# Editing a minibinder against an SRPBCC family protein

The target is an SRPBCC family protein from Chloroflexota, possibly a single domain of it. Its site pairs a strand offering backbone hydrogen bonds with a largely hydrophobic surface formed by helices, strands and loops.

Target sequence: MGLSVCPAAVVAAPVEVVWEFLAHPARYSEWIDGQVDHVEPQGPAVVGQIITVTAPALGRKWHALFKVEKVDAEKHQLGMHVTFPLGMQLQEHVSCTSIDAISCNVQYG

Starting binder, 68 residues: MRKLRTVNMSPKMALKLIHFAKIVGSKAGDSQEILDKLIDEYQANNYSDDDESFKKVMYKIMFIYLLN

Predicted starting complex, target first:
Amino acid sequence: MGLSVCPAAVVAAPVEVVWEFLAHPARYSEWIDGQVDHVEPQGPAVVGQIITVTAPALGRKWHALFKVEKVDAEKHQLGMHVTFPLGMQLQEHVSCTSIDAISCNVQYG
Amino acid sequence: MRKLRTVNMSPKMALKLIHFAKIVGSKAGDSQEILDKLIDEYQANNYSDDDESFKKVMYKIMFIYLLN
Repeated sequence: MGLSVCPAAVVAAPVEVVWEFLAHPARYSEWIDGQVDHVEPQGPAVVGQIITVTAPALGRKWHALFKVEKVDAEKHQLGMHVTFPLGMQLQEHVSCTSIDAISCNVQYG
Repeated sequence: MRKLRTVNMSPKMALKLIHFAKIVGSKAGDSQEILDKLIDEYQANNYSDDDESFKKVMYKIMFIYLLN
């Protein structure tokens, strides 16, 4: 078992509630540690969408660009490529899997 | 020991914890370990499900893992 870069946990909420936060980039300011500056095109997550975010980190404000690469609303999967300054990049693949009516498994891979 | 921890807080705060662990883990190494420690810290100290409590836990974990 190597180092994990895909944290997962059980969230005490229905999968649809969690997915609502993930699938609407304009709401990302509500839960990520940052402010959504722009969403193009506006609206729910769609492949090709660009989200510009200003995030505080390490005593500075960082500008990040999220590009939506996968949206599967039936399987509750969202894929993003995040670009940070200085050429740093991160792939985010989040999936939500229902456990029961009041809980789901969330993994940020 | 493959049991996932339950984040017993609002879905918004749970997502915030998981995402924070992803970001810190991409720099510090083990995202699941960081998430598990965040959850343990909440349980051990009975922190409230609010933004102020999250900031305290976040700063504690950041100092441990990013200043190491």

The binder's N-terminal loop runs along target Val10, while its first helix lays Leu15, Ile18 and His19 across the surface around target Trp31 and Tyr108. All structures and outcomes here are computed predictions, with no measurement behind them. Each round edits the best design so far, the baseline, and residues belong to the binder unless marked as the target's.

## Round 1: K22Q

My read on the prediction for K22Q is probably no real difference in affinity. Lys22, in helix 1, hydrogen-bonds to the backbone of target Val5 and Gly109. Glutamine loses these bonds but still rests against target Pro7 and Tyr108, so the bonds seem dispensable. The baseline stays.

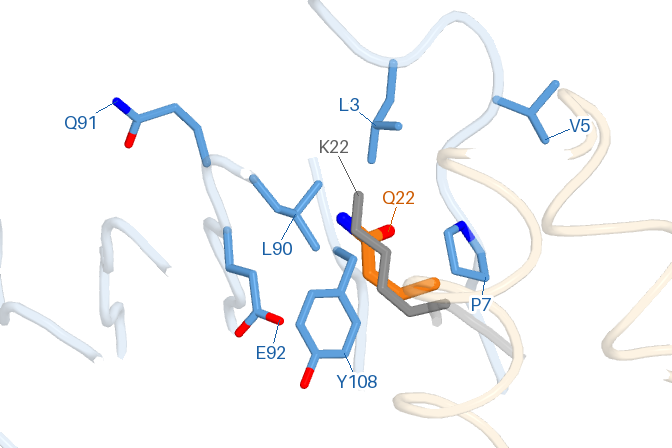
K22Q, with the old side chain gray, the new one orange, and target residues including Val5, Pro7 and Tyr108 blue. Throughout, dashed lines are the polar contacts of just the one model drawn; the discussion ignores those that don't recur across predictions.

## Round 2: A21Y, S26M and Q32W

Relative to the baseline, A21Y, S26M and Q32W weaken the predicted interaction and are dropped. Ala21 sits against target Pro7, Ser26 grazes target Leu90, and Gln32 bonds to the backbone of target Ala8. Larger side chains may crowd this area, but the variant cannot be placed reliably enough to tell.

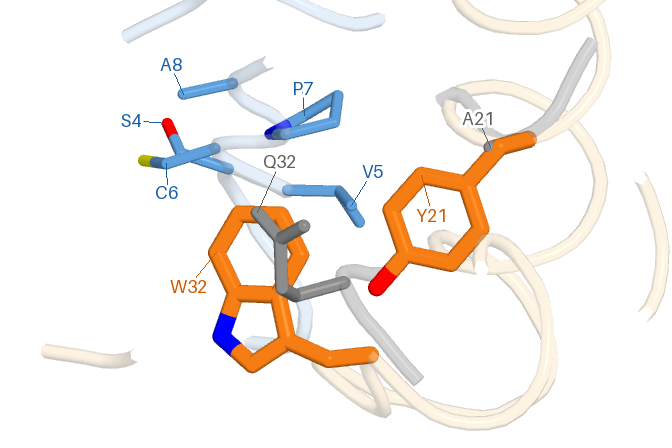
Q32W and A21Y beside target Ser4 through Ala8.

## Round 3: Q32E and E33A

The variant with Q32E and E33A, both in helix 2, is predicted to preserve affinity and is not adopted. Glu32 gives up the hydrogen bond to target Ala8, apparently at little cost. Position 33 has no lasting contact either way.

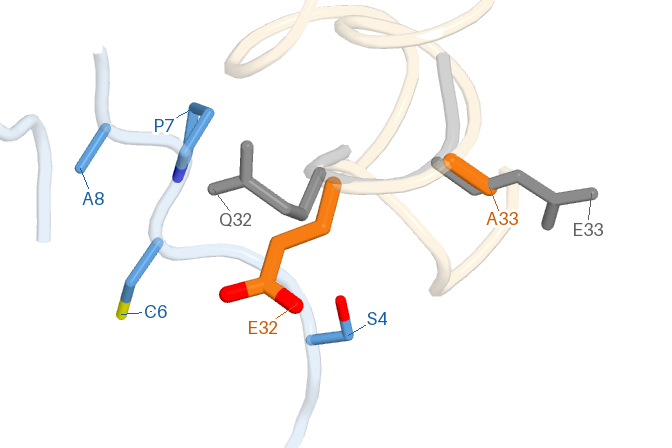
Q32E and E33A with target Ser4, Cys6, Pro7 and Ala8.

## Round 4: T6K

For T6K, I read probably no real change in computed affinity. Lysine lies against target Val10 as threonine does, suggesting that this loop position tolerates length and charge. Thr6 stays.

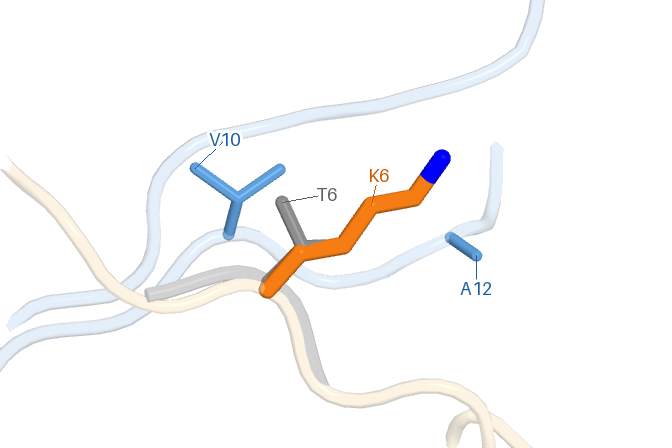
T6K near target Val10 and Ala12.

## Round 5: A14I and S26N

A14I with S26N makes the modelled interaction neither stronger nor weaker, and neither is kept. Ile14 adds target Ala9 to alanine's contact with target Val11, while Asn26 has no steady partner. Pro11 and Leu15 lose target Val17 and Leu22 respectively, perhaps offsetting the new packing.

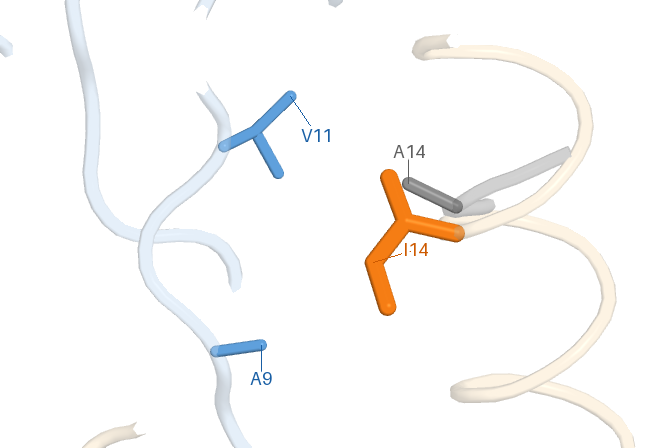
A14I beside target Ala9 and Val11.

## Round 6: V7L

V7L is predicted to enhance affinity and becomes the baseline. Leucine retains the loop's main-chain hydrogen bond to target Val10 and also reaches target Ala9. The longer side chain plausibly buries more hydrophobic surface without disturbing the backbone pairing.

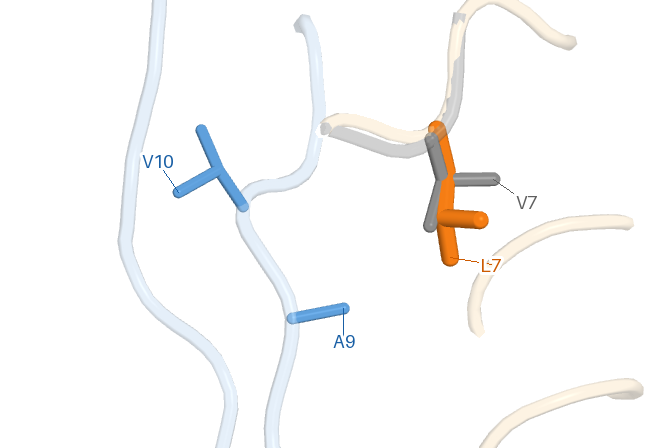
V7L beside target Ala9 and Val10.

## Round 7: K22Q and K27F

My read on K22Q with K27F is probably no real difference in predicted affinity. Lys27, in helix 1, touches only target Met88, whereas phenylalanine also covers target Phe84 and Leu90. Gln22 again gives up lysine's bonds to the target backbone. The effects may cancel, and the baseline is unchanged.

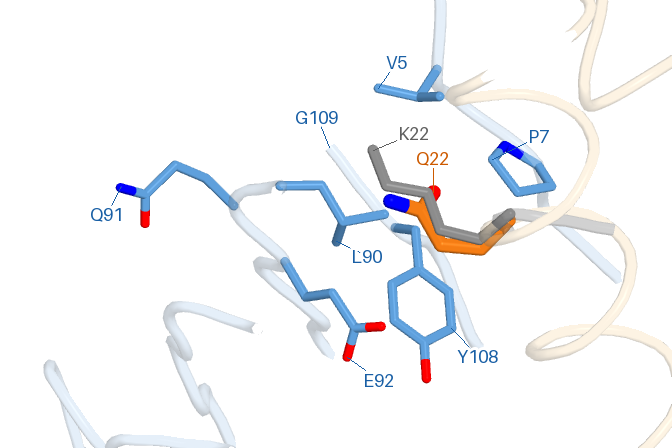
K22Q among target Val5, Pro7, Glu92 and Tyr108.

## Round 8: T6S, L15Q and I18V

Against the baseline, T6S, L15Q and I18V make the predicted interaction much weaker and are discarded. No dependable pose emerges. Leu15 normally nestles among target Val18, Phe21, Leu22 and Trp31, where a polar amide would likely be costly. Trimming Ile18 or Thr6 could remove further packing.

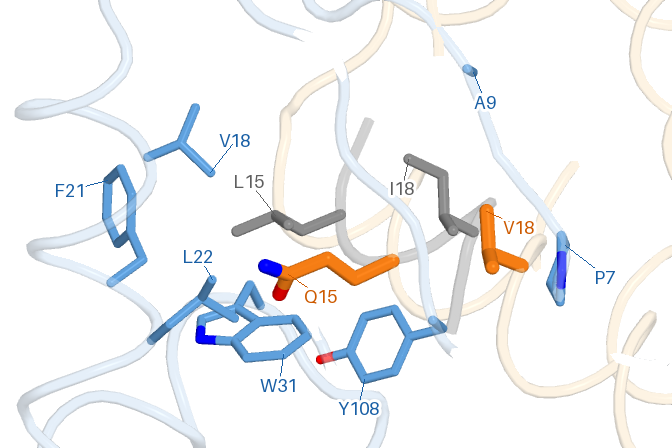
L15Q and I18V laid onto the baseline pose, near target Ala9, Phe21, Trp31 and Tyr108.

## Round 9: R2T, L15Y and S31W

The R2T, L15Y and S31W variant is predicted to lower affinity sharply and is set aside. Its placement is uncertain. Tyrosine may overfill the Leu15 pocket, and tryptophan may not fit where Ser31 lies against target Val5 and Pro7. Arg2 has no steady contact to lose.

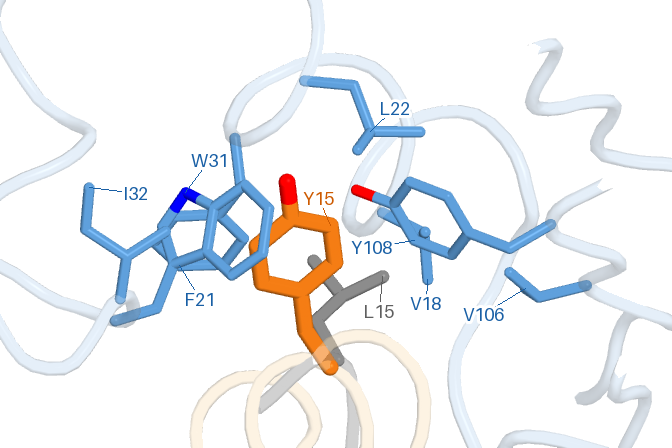
L15Y laid onto the baseline pose, among target Val18, Phe21, Leu22 and Trp31.

## Round 10: L15F, I18K and H19Y

I read L15F, I18K and H19Y as probably a large loss in modelled affinity, and none is kept. Without a trustworthy pose, the old contacts are the only guide. Lys18 would bring charge against nonpolar target Pro7, Ala9 and Val106. Tyr19 could disrupt histidine's hydrogen bond to target Glu92, while Phe15 adds bulk.

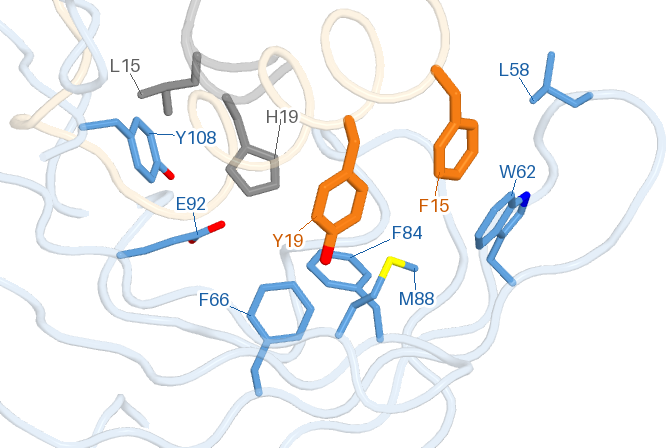
H19Y and L15F laid onto the baseline pose, with target Phe66, Phe84, Glu92 and Tyr108.

## Round 11: A14E and L15Y

Relative to the baseline, A14E and L15Y make computed binding far weaker and are dropped. Again the binder finds no convincing position. Glutamate would put a charge against target Val11, and tyrosine a hydroxyl into the neighboring hydrophobic pocket. Either or both could be responsible.

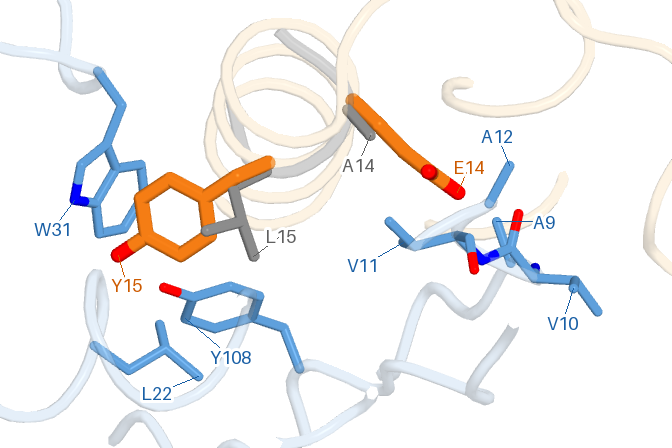
L15Y and A14E laid onto the baseline pose, near target Val11, Leu22 and Trp31.

## Round 12: L15W, K22D and Q32K

The combination of L15W, K22D and Q32K is predicted to be strongly affinity-lowering, so the baseline stands. The new contacts cannot be assigned. Tryptophan may be too large for leucine's pocket, and Asp22 would bring negative charge near target Glu92. Lys32 may forfeit the bond to target Ala8.

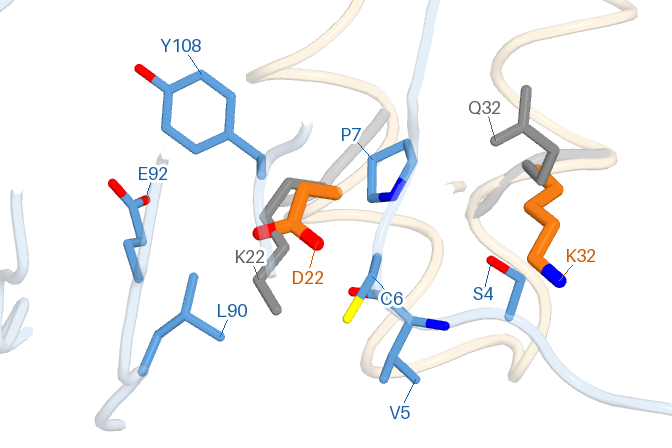
K22D and Q32K laid onto the baseline pose, near target Val5, Pro7, Glu92 and Tyr108.

## Round 13: K12G and L15P

My read on K12G with L15P is probably a loss in predicted affinity, and both are dropped. Gly12 loses lysine's salt bridge to target Glu30 and only brushes target Phe21 and Trp31. Pro15 retains just target Leu22 from leucine's pocket. Both replacements also tend to destabilize helices.

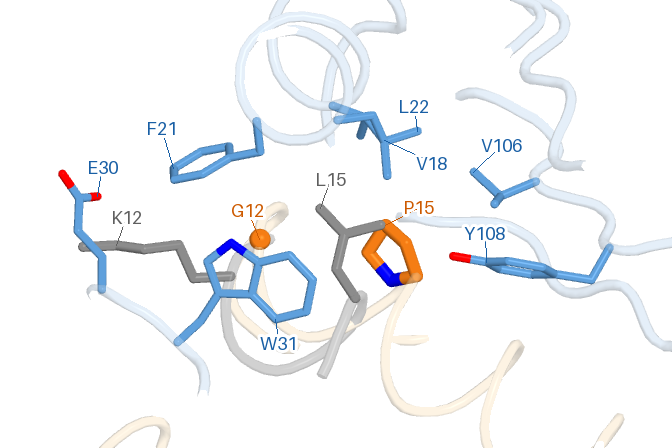
L15P and K12G with target Phe21, Leu22, Glu30 and Trp31.

## Round 14: L15F and Y59W

L15F with Y59W makes the modelled interaction weaker than the baseline's, so neither carries forward. Phe15 stays in the pocket but trades target Phe21 for target Val106. Position 59, in helix 3, has no stable contact before or after. I suspect the ring fits less well than leucine, although the edits are not separated.

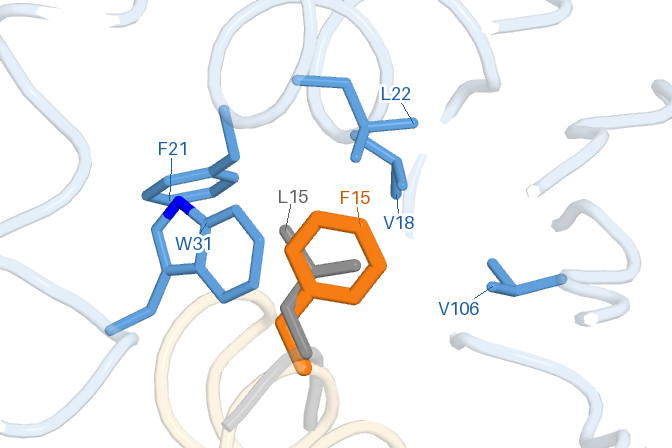
L15F among target Val18, Phe21, Leu22, Trp31 and Val106.

## Round 15: K27F and M58L

The K27F and M58L variant is predicted to enhance affinity, and both edits enter the baseline. Phe27 again spreads over target Phe84, Met88 and Leu90, a greasy patch suited to an aromatic ring. Leu58 loses methionine's faint touch on target Asp33. Elsewhere, Lys16 and Lys22 gain bonds to the backbone of target Trp31 and Gln91 respectively. Phe27 is the tempting explanation, but it brings no net gain in round 7, so the credit belongs to the pair.

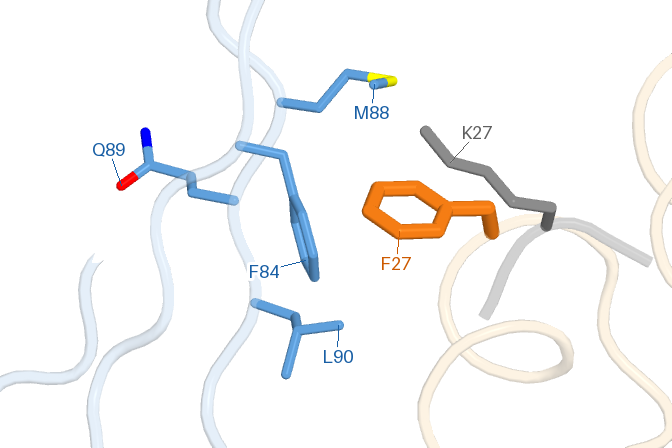
K27F beside target Phe84, Met88, Gln89 and Leu90.

## Round 16: L4V, A14Q and K16S

For L4V, A14Q and K16S, I read a probable loss in computed affinity, and the baseline holds. Val4 no longer reaches target Ala8, Val10 or Asn105. Ser16 keeps the hydrogen bond to target Trp31 but loses the packing. Gln14 bonds to the backbone of target Val10 and Ala12, yet Arg5, Thr6 and Leu7 each lose contact with part of that strand, suggesting a loosened loop.

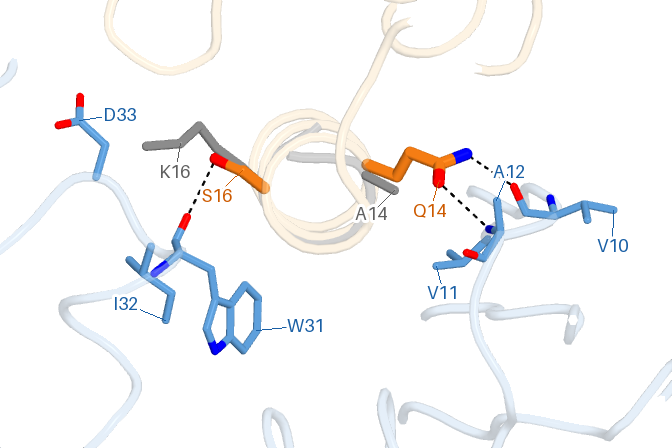
A14Q and K16S near target Val10, Val11, Ala12 and Trp31.

## Round 17: N8K, K22Q and S53E

Relative to the baseline, N8K, K22Q and S53E strengthen the predicted interaction, and all are kept. Positions 8 and 53 make no steady target contact before or after. Gln22 stays against target Pro7, Glu92 and Tyr108 but loses lysine's bonds to the target backbone. The contacts do not explain this gain.

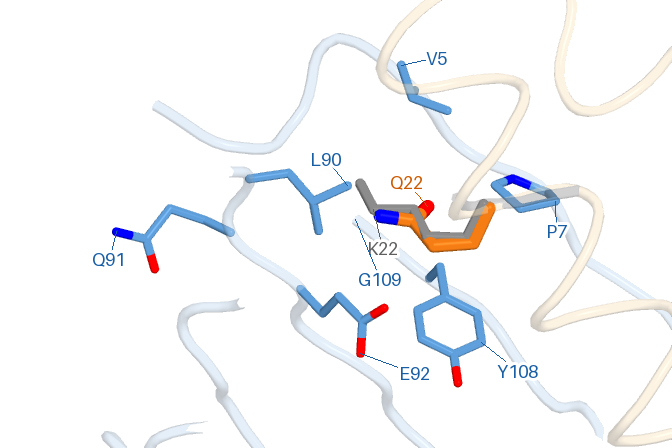
K22Q with target Val5, Pro7, Gln91, Glu92 and Tyr108.

## Round 18: I23W

I23W is predicted to lower affinity and is not kept. Ile23, in helix 1, rests on target Phe84 and Leu90. Tryptophan swaps the latter for target Phe66 and hydrogen-bonds to target Glu92, while His19 loses its own contact with target Phe66. The large ring may simply displace better packing.

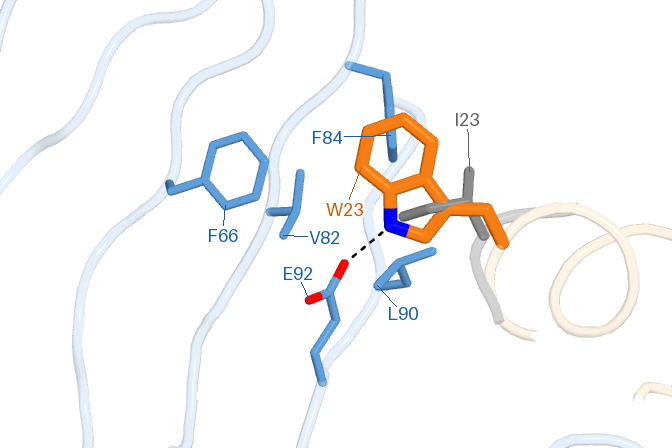
I23W among target Phe66, Phe84, Leu90 and Glu92.

## The design with V7L, N8K, K22Q, K27F, S53E and M58L

The best design comes from round 17 and is predicted to bind far better than the start.

Final sequence: MRKLRTLKMSPKMALKLIHFAQIVGSFAGDSQEILDKLIDEYQANNYSDDDEEFKKVLYKIMFIYLLN

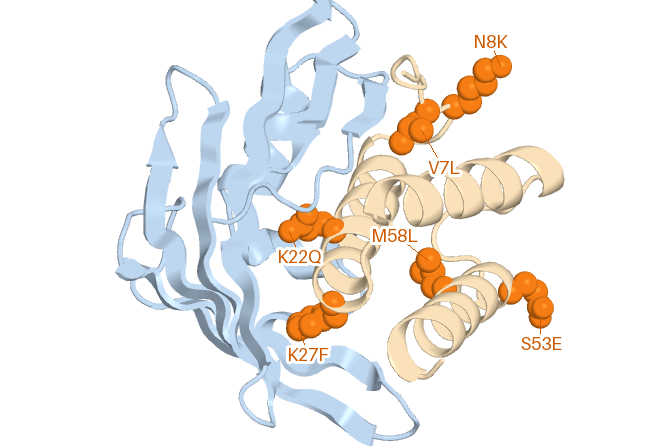
The final complex, with the target pale blue, the binder pale orange and side chains that differ from the start as orange spheres.

The predictions favor a loop paired with target Val10 through the backbone of positions 5 and 7, with leucines at 4 and 7 packing alongside. Leu7 is the only gain traced to a single edit. On helix 1, they favor leucine at 15, since every variant replacing it fares worse, though always with other edits present. Around it sit hydrophobic Ile18, Lys12 pairing with target Glu30, and His19 bonding to target Glu92. Ile23 and an aromatic residue at 27 cover the patch around target Phe84 and Leu90.

There is latitude for lysine at 6, isoleucine at 14, glutamate at 32, and either lysine or glutamine at 22. The predictions argue against tryptophan at 23. Less directly, they discourage polar, aromatic or helix-breaking residues at 15, polar or charged ones at 14 and 18, and bulky rings where positions 21, 31 and 32 approach target Pro7 and Ala8.